Engineer: An aspartate sits among the hydrophobic side chains of a helix on our target, an acylphosphatase-like domain-containing protein from Methanomicrobiales. The binder is a nanobody modelled against that helix and nearby loops.

The target is: MKRVKIISKGYVQGVGYREHVRNATFRKNISGYVQYLESDDVEIIAEGQESDLRNFIKEINVSEYPIDVQDMNVTWQEPTGDLKKFEIIRGDKDQELFELIDVAVTRLCRVFENTSMNQEK

The starting binder is: QVQLQESGGGLVQPGGSLRLSCAASGSTFSGVSYGWYRQAPGKQREPVAISFVIGFILYAEPVKGRFTISRDNAQNKVYLQMNSLKPEDTAVYYCWLRDYLLKTSSWGQGTQVTVSS

The predicted pose of the binder on its target:
């Protein structure tokens, strides 16, 4: 059992990165949380097996529009054992709703773009 | 390159009104999401009013009924009418634009709004 604190920097707030981070725990026995910081950064706390954590760190270091992780600070720590699952810590309700809608619109525009490219000429 | 320039900020008494303006160059406000965010000292930047490209407008709860977003296509400008201003509305207000086809987001430099007696 190991613990890691990660600070992701770049274009990581308001762009669906917290969901990407949670999805990266899929089929890994990782507990912890992800949250926005007041500085435009994202904090991730994760506990699990070291091999799972190293793969997790690799998977969350992503640069795919609109997410662009430009730097990651990784600090290994003593595990607490208090974390049961991996959670997104949500902030203000309005900020969450605006982000949700913007991400949904982004995906909708992507679908239209792909459909237009697949259309017979 | 899209550039956004805000204007219309200032000092106003509680209960007063201001109208913020945002001029765009390098893009229009057609076919994009656009709107206004604000940031008070020591707080995170937060949304105020967004007109989404899919055809609806969302206001943050603290400003509903007091603020109105609008667009003038002829002048290529977006406005935020702010009525019944309160001290807690004091912040730097930023114009914002998101172009989903170009995959870009643009911010203005911000305009200060101070609500104080």
């Amino acid at each position: 059992m190991k613990r890691v604190k990660i600070i992701s920097k770049g274009y990581v707030q308001g762009v669906g990165y917290r969901e990407h981070v949670r999805n990266a725990t899929f089929r890994k026995n990782i507990s912890g949380y992800v949250q926005y910081l007041e500085s435009d950064d994202v904090e991730i706390i994760a506990e699990g097996q070291e091999s799972d954590l190293r793969n997790f760190i690799k998977e969350i270091n992503v640069s795919e529009y609109p997410i662009d992780v430009q730097d990651m600070n990784v600090t290994w720590q003593e595990p607490t054992g208090d974390l049961k699952k991996f959670e997104i810590i949500r902030g203000d309700k309005d900020q969450e709703l605006f982000e949700l809608i913007d991400v949904a619109v982004t995906r909708l525009c992507r679908v239209f773009e792909n459909t237009s490219m697949n259309q017979e000429k | 390159q899209v550039q956004l320039q805000e204007s219309g900020g200032g000092l106003v008494q509680p209960g007063g009104s201001l109208r913020l303006s945002c001029a765009a160059s390098g893009s229009t406000f057609s076919g994009v999401s656009y709107g206004w965010y604000r940031q008070a000292p020591g707080k995170q930047r937060e949304p105020v009013a967004i007109s989404f490209v899919i055809g609806f407008i969302l206001y943050a709860e603290p400003v509903k009924g007091r603020f109105t977003i609008s667009r003038d296509n002829a002048q290529n400008k977006v406005y935020l009418q702010m009525n019944s201003l309160k001290p807690e509305d004091t912040a730097v207000y930023y114009c914002w634009l998101r172009d989903y086809l170009l995959k870009t987001s643009s911010w203005g430099q911000g305009t200060q709004v101070t609500v104080s007696s």

Analyst: Every structure and every effect on binding here is computed, from a prediction model's assessment of the interface, and none is measured.

Engineer: The first trial is S105N, at a CDR3 serine with no stable hold on the target. What happens?

Analyst: It ranks better and becomes the incumbent. Asn105 finds no lasting partner either, and the binder's Ala60 leaves target Asp94, so the contacts don't explain the gain.

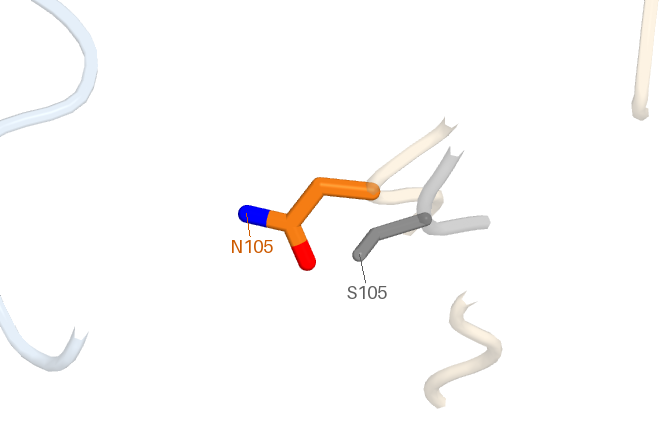
S105N, with no target residue near enough to draw; close-ups show old side chains in gray, new ones in orange and target residues in blue. Dashes in these pictures mark polar contacts in a single prediction; some don't hold up in repeat predictions, and the text doesn't count them.

Engineer: What about F52I/R98L/K103M? Phe52 in CDR2 lies against the target's Phe98, Ile101 and Asp102. In CDR3, Arg98 forms a salt bridge with that aspartate, while Lys103 touches target Tyr65 and pairs with Glu113.

Analyst: A large predicted loss, with no reliable placement of the binder. Removing an aromatic ring and the salt bridges together probably costs too much, but the blame can't be divided.

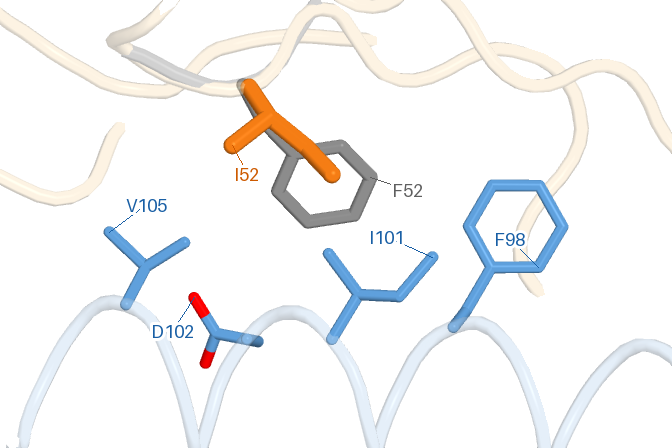
F52I, overlaid on the earlier pose, with target Phe98, Ile101, Asp102 and Val105.

Engineer: Next is I50Y/L58I/R98L. In CDR2, Ile50 touches target Phe98, and Leu58 touches Leu97 and Phe98. The binder's Arg98 pairs with target Asp102.

Analyst: It ranks far worse, and the model cannot settle on a pose. R98L is a recurring suspect, since leucine cannot balance the aspartate's charge, though the other substitutions may contribute.

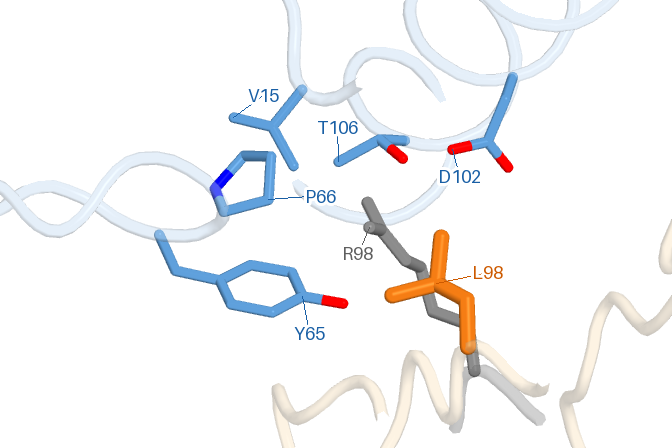
R98L with target Val15, Tyr65, Pro66, Asp102 and Thr106.

Engineer: And I54K/T104Y? Ile54 in CDR2 rests on target Val105, and Thr104 in CDR3 makes a backbone hydrogen bond to target Tyr65.

Analyst: This variant is less likely to bind, by the model. Neither new residue keeps a steady contact, and the binder's Val53 takes over at Val105. Lysine plausibly suits that nonpolar spot poorly, but its effect isn't isolated.

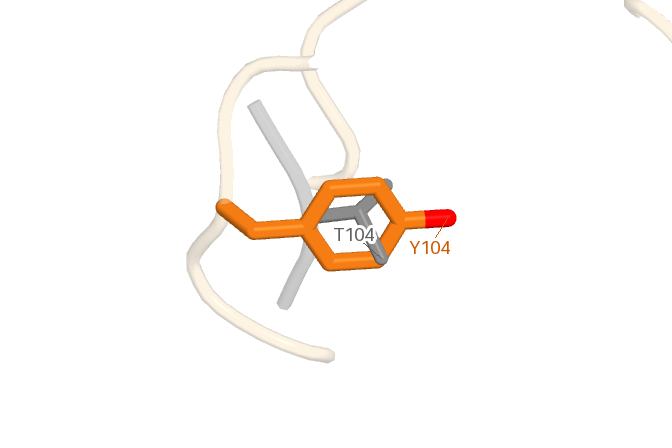
T104Y, with the old binder overlaid on the new pose and no target residue in drawing range.

Engineer: K103R alone keeps the positive charge beside the target's Tyr65 and Glu113. How does it fare?

Analyst: It ranks far worse. Arginine retains the packing and the salt bridge, but neighbouring Thr104 loses its backbone hydrogen bond to target Tyr65. The loop may shift, although that hardly explains so large a drop.

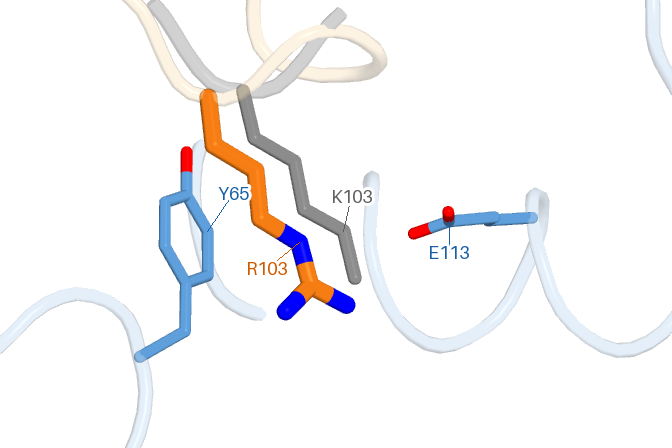
K103R with target Tyr65 and Glu113.

Engineer: F52A/F56L replaces two CDR2 rings. Phe52 covers target Phe98, Ile101 and Asp102, and Phe56 meets Ile101.

Analyst: That is a predicted loss. Leu56 still reaches target Ile101, but Ala52 only grazes target Val105, and the binder's Ile54 loses its contact there. Alanine probably leaves a gap against the helix, though F56L could share the cost.

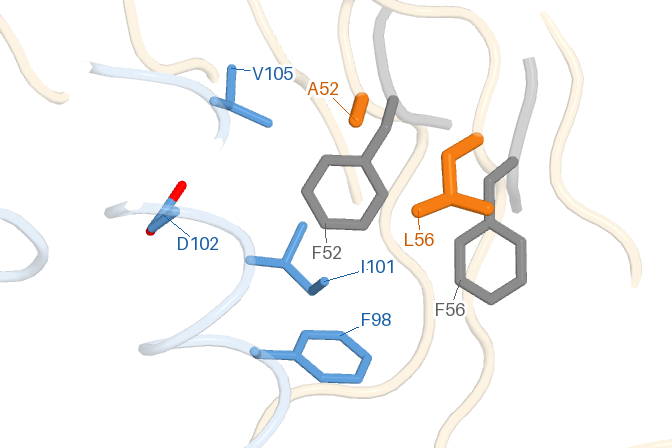
F52A/F56L with target Phe98, Ile101, Asp102 and Val105.

Engineer: What does L58I do by itself, where the leucine touches target Leu97 and Phe98?

Analyst: The ranking is essentially unchanged, so the incumbent stays. Ile58 keeps Phe98 and lets go of Leu97, while the binder's Ala60 returns to target Asp94. Either hydrophobic shape seems acceptable here.

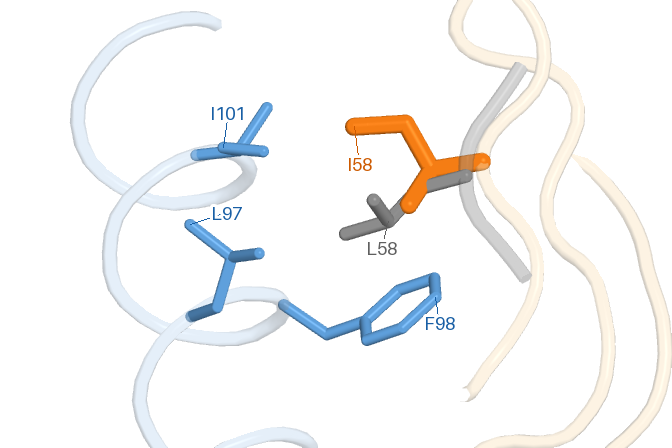
L58I with target Leu97, Phe98 and Ile101.

Engineer: Then comes F52Y/K103R, changing the ring on target Phe98, Ile101 and Asp102, and the lysine beside target Tyr65 and Glu113.

Analyst: It ranks better, and both substitutions join S105N in the incumbent. Tyr52 hydrogen-bonds to the backbone of target Phe98 and lies against Ile101, Asp102 and Val105. Arg103 now meets target Tyr11, Tyr65 and Asp68, and the framework's Gln39 and Arg45 bond to target Glu38. Since K103R alone was a large predicted loss, tyrosine probably drives the gain, by itself or by accommodating the arginine. It keeps an aromatic face and adds a polar anchor.

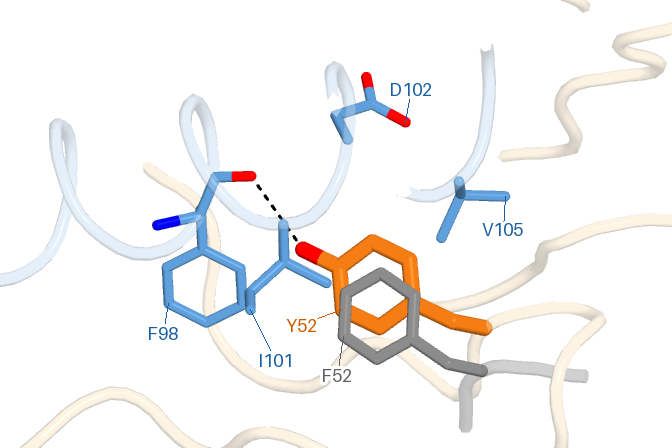
F52Y with target Phe98, Ile101, Asp102 and Val105.

Engineer: Y52G/R103I/N105T changes that tyrosine on the helix, the arginine on the target's loops, and Asn105, which now brushes target Tyr11 and Asp40.

Analyst: By the model, it is far less likely to bind, and no trustworthy pose emerges. Glycine removes the ring and its hydroxyl, a plausible cause, but the CDR3 substitutions may matter too.

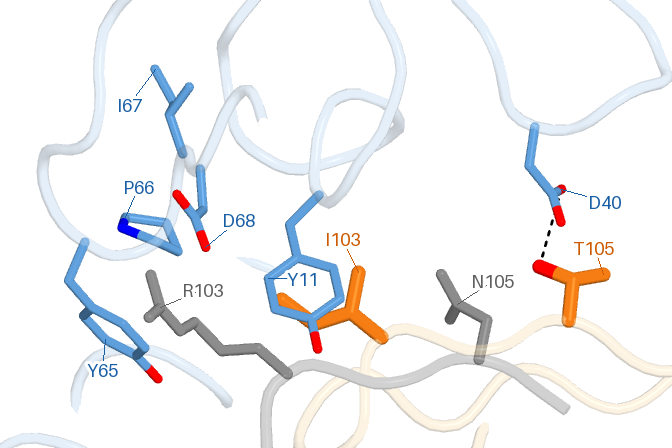
R103I/N105T with target Tyr11, Asp40, Tyr65, Pro66, Ile67 and Asp68.

Engineer: How about Y100F? This CDR3 tyrosine hydrogen-bonds to target Asp102 and lies along Val105, Thr106 and Cys109.

Analyst: It ranks worse. Phenylalanine keeps the packing on Val105, Thr106 and Cys109 but cannot make the hydrogen bond, and the binder's Arg98 also loses its salt bridge to Asp102. In this design the hydroxyl appears to organize the polar contacts around the aspartate.

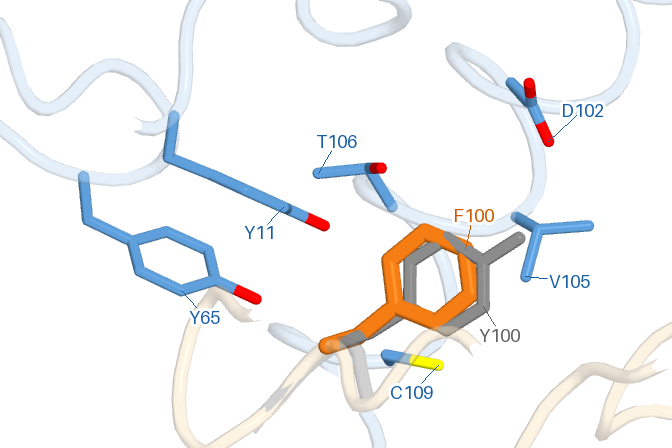
Y100F with target Tyr11, Tyr65, Asp102, Val105, Thr106 and Cys109.

Engineer: Now G31Y/I54V/F56L. Gly31 in CDR1 has no regular partner, Ile54 touches target Val105 and Leu108, and Phe56 touches target Ile101.

Analyst: A predicted gain, and all three are carried forward. Tyr31 reaches target Cys109, Val54 keeps Val105, and Leu56 only skims Ile101. Elsewhere, the binder's Arg45 pairs with target Asp40 and its Trp96 bonds to target Tyr11, while the bonds to Glu38 disappear. Covering more of the helix may help, but no single substitution can take the credit.

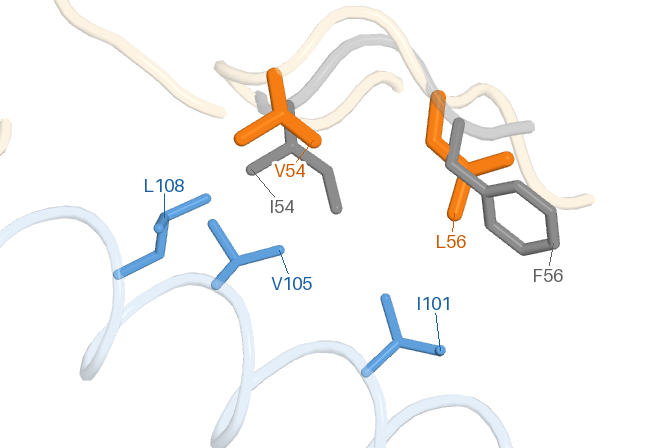
I54V/F56L with target Ile101, Val105 and Leu108.

Engineer: R98Y/R103W puts aromatics into CDR3. Both arginines touch target Tyr65, and Arg98 also meets Pro66 and pairs with Asp102.

Analyst: The pair ranks far worse, with no dependable pose. Neither ring supplies a positive charge, so losing the salt bridge is a likely factor, perhaps along with crowding.

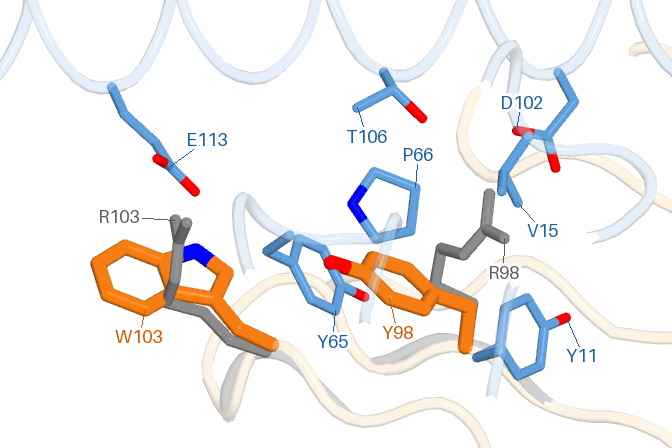
R98Y/R103W, overlaid on the earlier pose, with target residues including Tyr65, Pro66 and Asp102.

Engineer: And T104M/N105K? Thr104 has its backbone bond to target Tyr65 in this incumbent. Asn105 rests on target Tyr11 and bonds to the backbone of Pro66.

Analyst: The model makes it less likely to bind. Met104 scarcely reaches target Tyr11, while Lys105 keeps that contact but bonds to the backbone of Gln13 instead. The binder's Arg45 salt bridge and Trp96 hydrogen bond also go. Longer side chains may pull this stretch away from the target's Tyr65 loop.

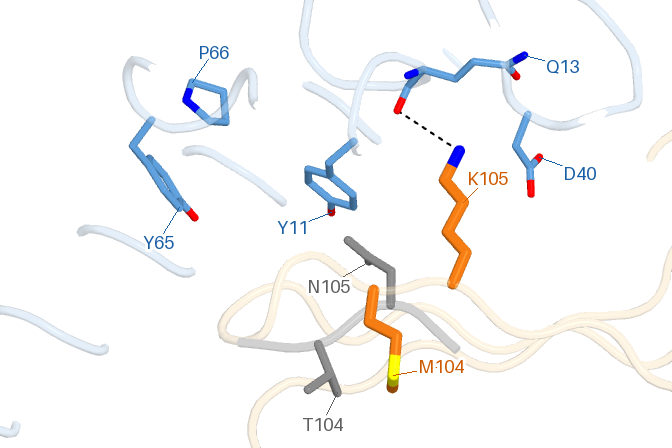
T104M/N105K with target Tyr11, Gln13, Asp40, Tyr65 and Pro66.

Engineer: Y52I/R98I replaces the tyrosine on target Phe98, Ile101 and Val105, and the arginine on target Tyr65, Pro66 and Asp102.

Analyst: The predicted loss is large, and the binder's placement becomes uncertain. An isoleucine side chain offers neither a hydrogen bond nor a charge, which suggests that hydrophobicity alone is insufficient at this pair of positions.

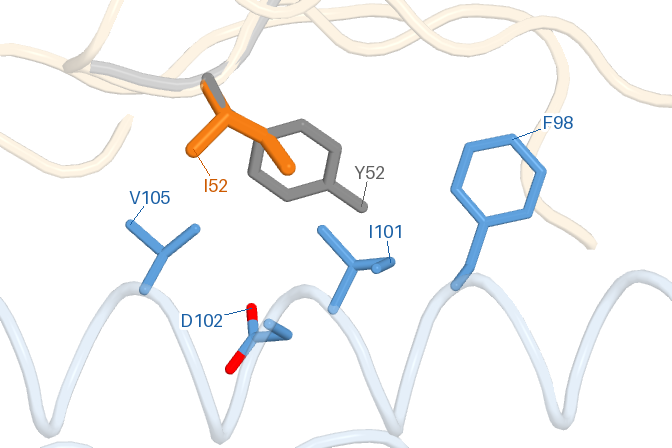
Y52I, overlaid on the earlier pose, with target Phe98, Ile101, Asp102 and Val105.

Engineer: What of S30D/Y100H/L101G? Ser30 in CDR1 and Leu101 in CDR3 make no consistent contact, and Tyr100 now touches only target Cys109.

Analyst: It ranks about level and isn't kept. His100 still meets Cys109, and the binder's Asp30 and Gly101 remain unengaged. With the tyrosine's bond to target Asp102 already absent, another ring may serve equally well.

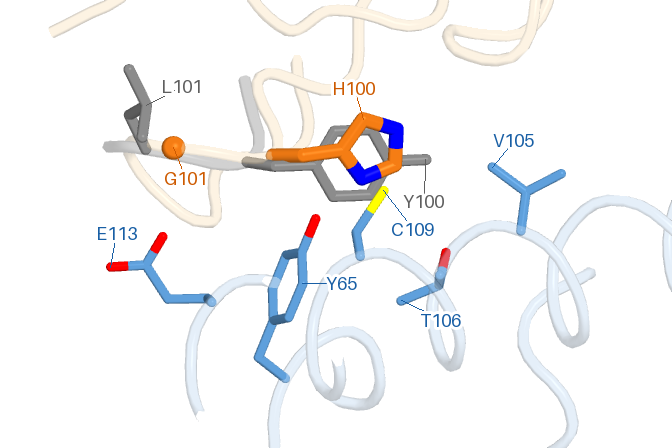
Y100H/L101G with target Tyr65, Val105, Thr106, Cys109 and Glu113.

Engineer: And S30D/L101G, changing just those two unengaged positions?

Analyst: Again there is no appreciable predicted change, and the incumbent stands. Neither new residue engages the target. Comparing the two trials suggests that Y100H is itself roughly neutral.

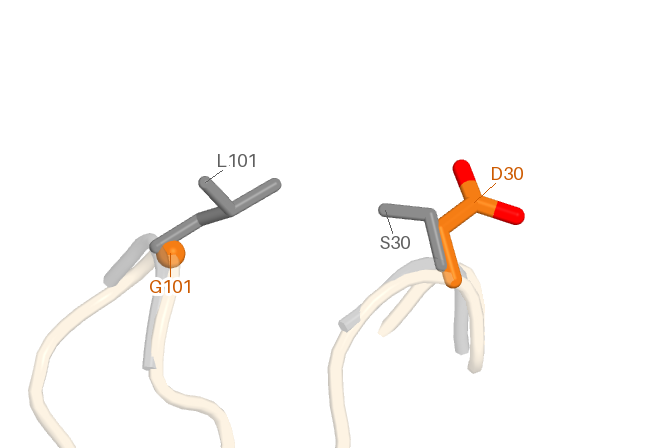
S30D/L101G, with no target residue close enough to show.

Engineer: Next is Y31R/I50L/Y100L. Both tyrosines sit against target Cys109, and Ile50 sits against target Phe98.

Analyst: It is far less likely to bind, by the model, which finds no convincing arrangement. Stripping both rings from around Cys109 may be responsible, although reshaping binder position 50 could also hurt.

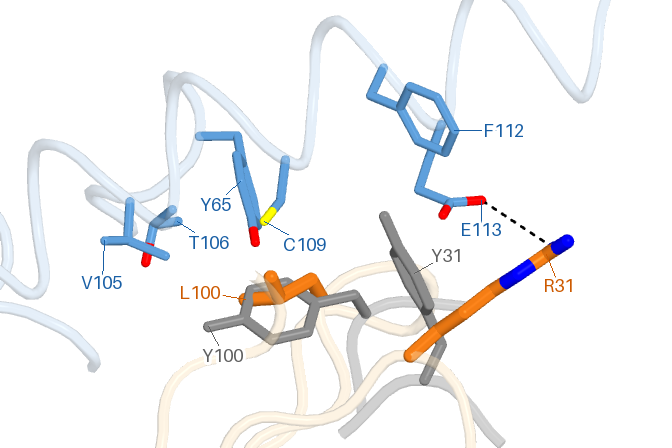
Y31R/Y100L with target Tyr65, Val105, Thr106, Cys109, Phe112 and Glu113.

Engineer: How does R98L/N105Y do? Arg98 spans target Tyr65, Pro66 and Asp102, and Asn105 contacts target Tyr11 and Pro66.

Analyst: It ranks far worse, leaving no pose reliable enough to read. That fits a need for positive charge beside Asp102, but the asparagine's bond to the target backbone may be missed as well.

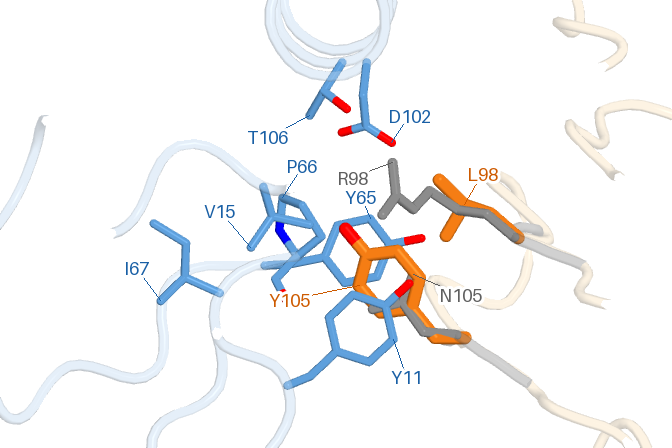
R98L/N105Y, overlaid on the earlier pose, with target residues including Tyr11, Tyr65, Pro66 and Asp102.

Engineer: What about Y52R/T104R? Tyr52 bonds to target Phe98 and covers Ile101 and Val105, while Thr104 bonds to target Tyr65.

Analyst: A large predicted loss, without a well-defined complex. Arginine at binder position 52 would put charge against a largely nonpolar patch, and at 104 it might disturb the loop. Either could contribute.

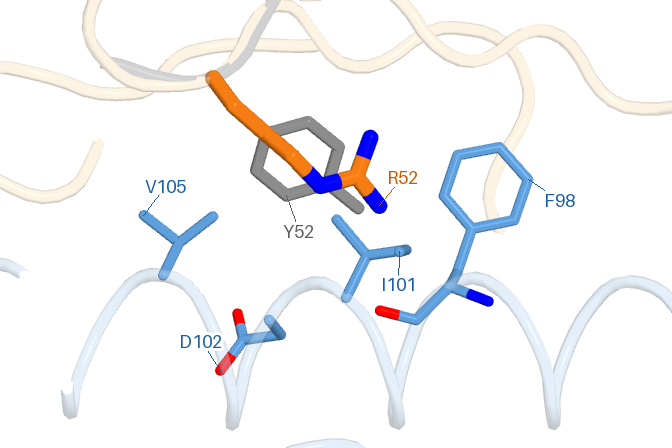
Y52R, overlaid on the earlier pose, with target Phe98, Ile101, Asp102 and Val105.

Engineer: Which design comes out best overall?

Analyst: The one carrying G31Y/F52Y/I54V/F56L/K103R/S105N. It ranks far better than the start, and its interface is predicted with confidence.

Its sequence is: QVQLQESGGGLVQPGGSLRLSCAASGSTFSYVSYGWYRQAPGKQREPVAISYVVGLILYAEPVKGRFTISRDNAQNKVYLQMNSLKPEDTAVYYCWLRDYLLRTNSWGQGTQVTVSS

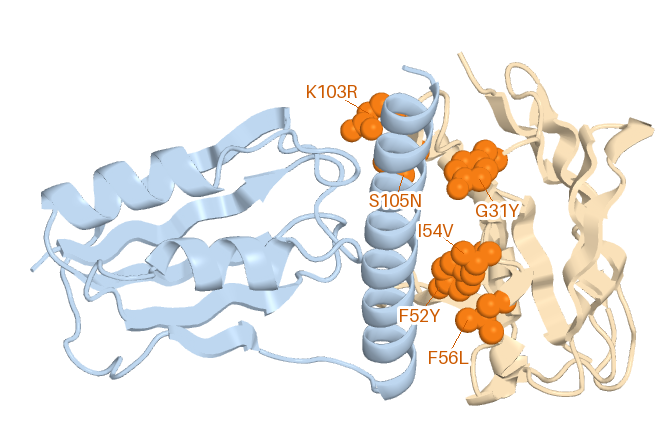
The final complex, with the target pale blue, the binder pale orange and side chains that differ from the start as orange spheres.

Engineer: So what does this target want from a binder?

Analyst: The predictions favor hydrophobic cover along its helix, with well-placed polar anchors. Those are Tyr52, bonding to the backbone of target Phe98, and Arg98, pairing with target Asp102. Every variant lacking that arginine ranks far worse, though it is never replaced alone.

Around them, the favored binder has nonpolar side chains at 47, 50 and 58 against target Phe98, another at 54 against target Val105, and rings at 31 and 100 beside target Cys109. Short polar residues at binder positions 104 and 105 suit the target's Tyr65 and Pro66, while the binder's Trp96 and Trp107 meet target Tyr11. Binder positions 30 and 101 tolerate the changes tried.

The predictions argue against losing the ring at 52, removing the charge at 98, putting charges on the helix's nonpolar patches, or adding bulk at 104, although this evidence comes from combined substitutions. Even conservative changes depend on their surroundings: K103R ranks far worse alone, yet alongside Tyr52 it belongs to the best design.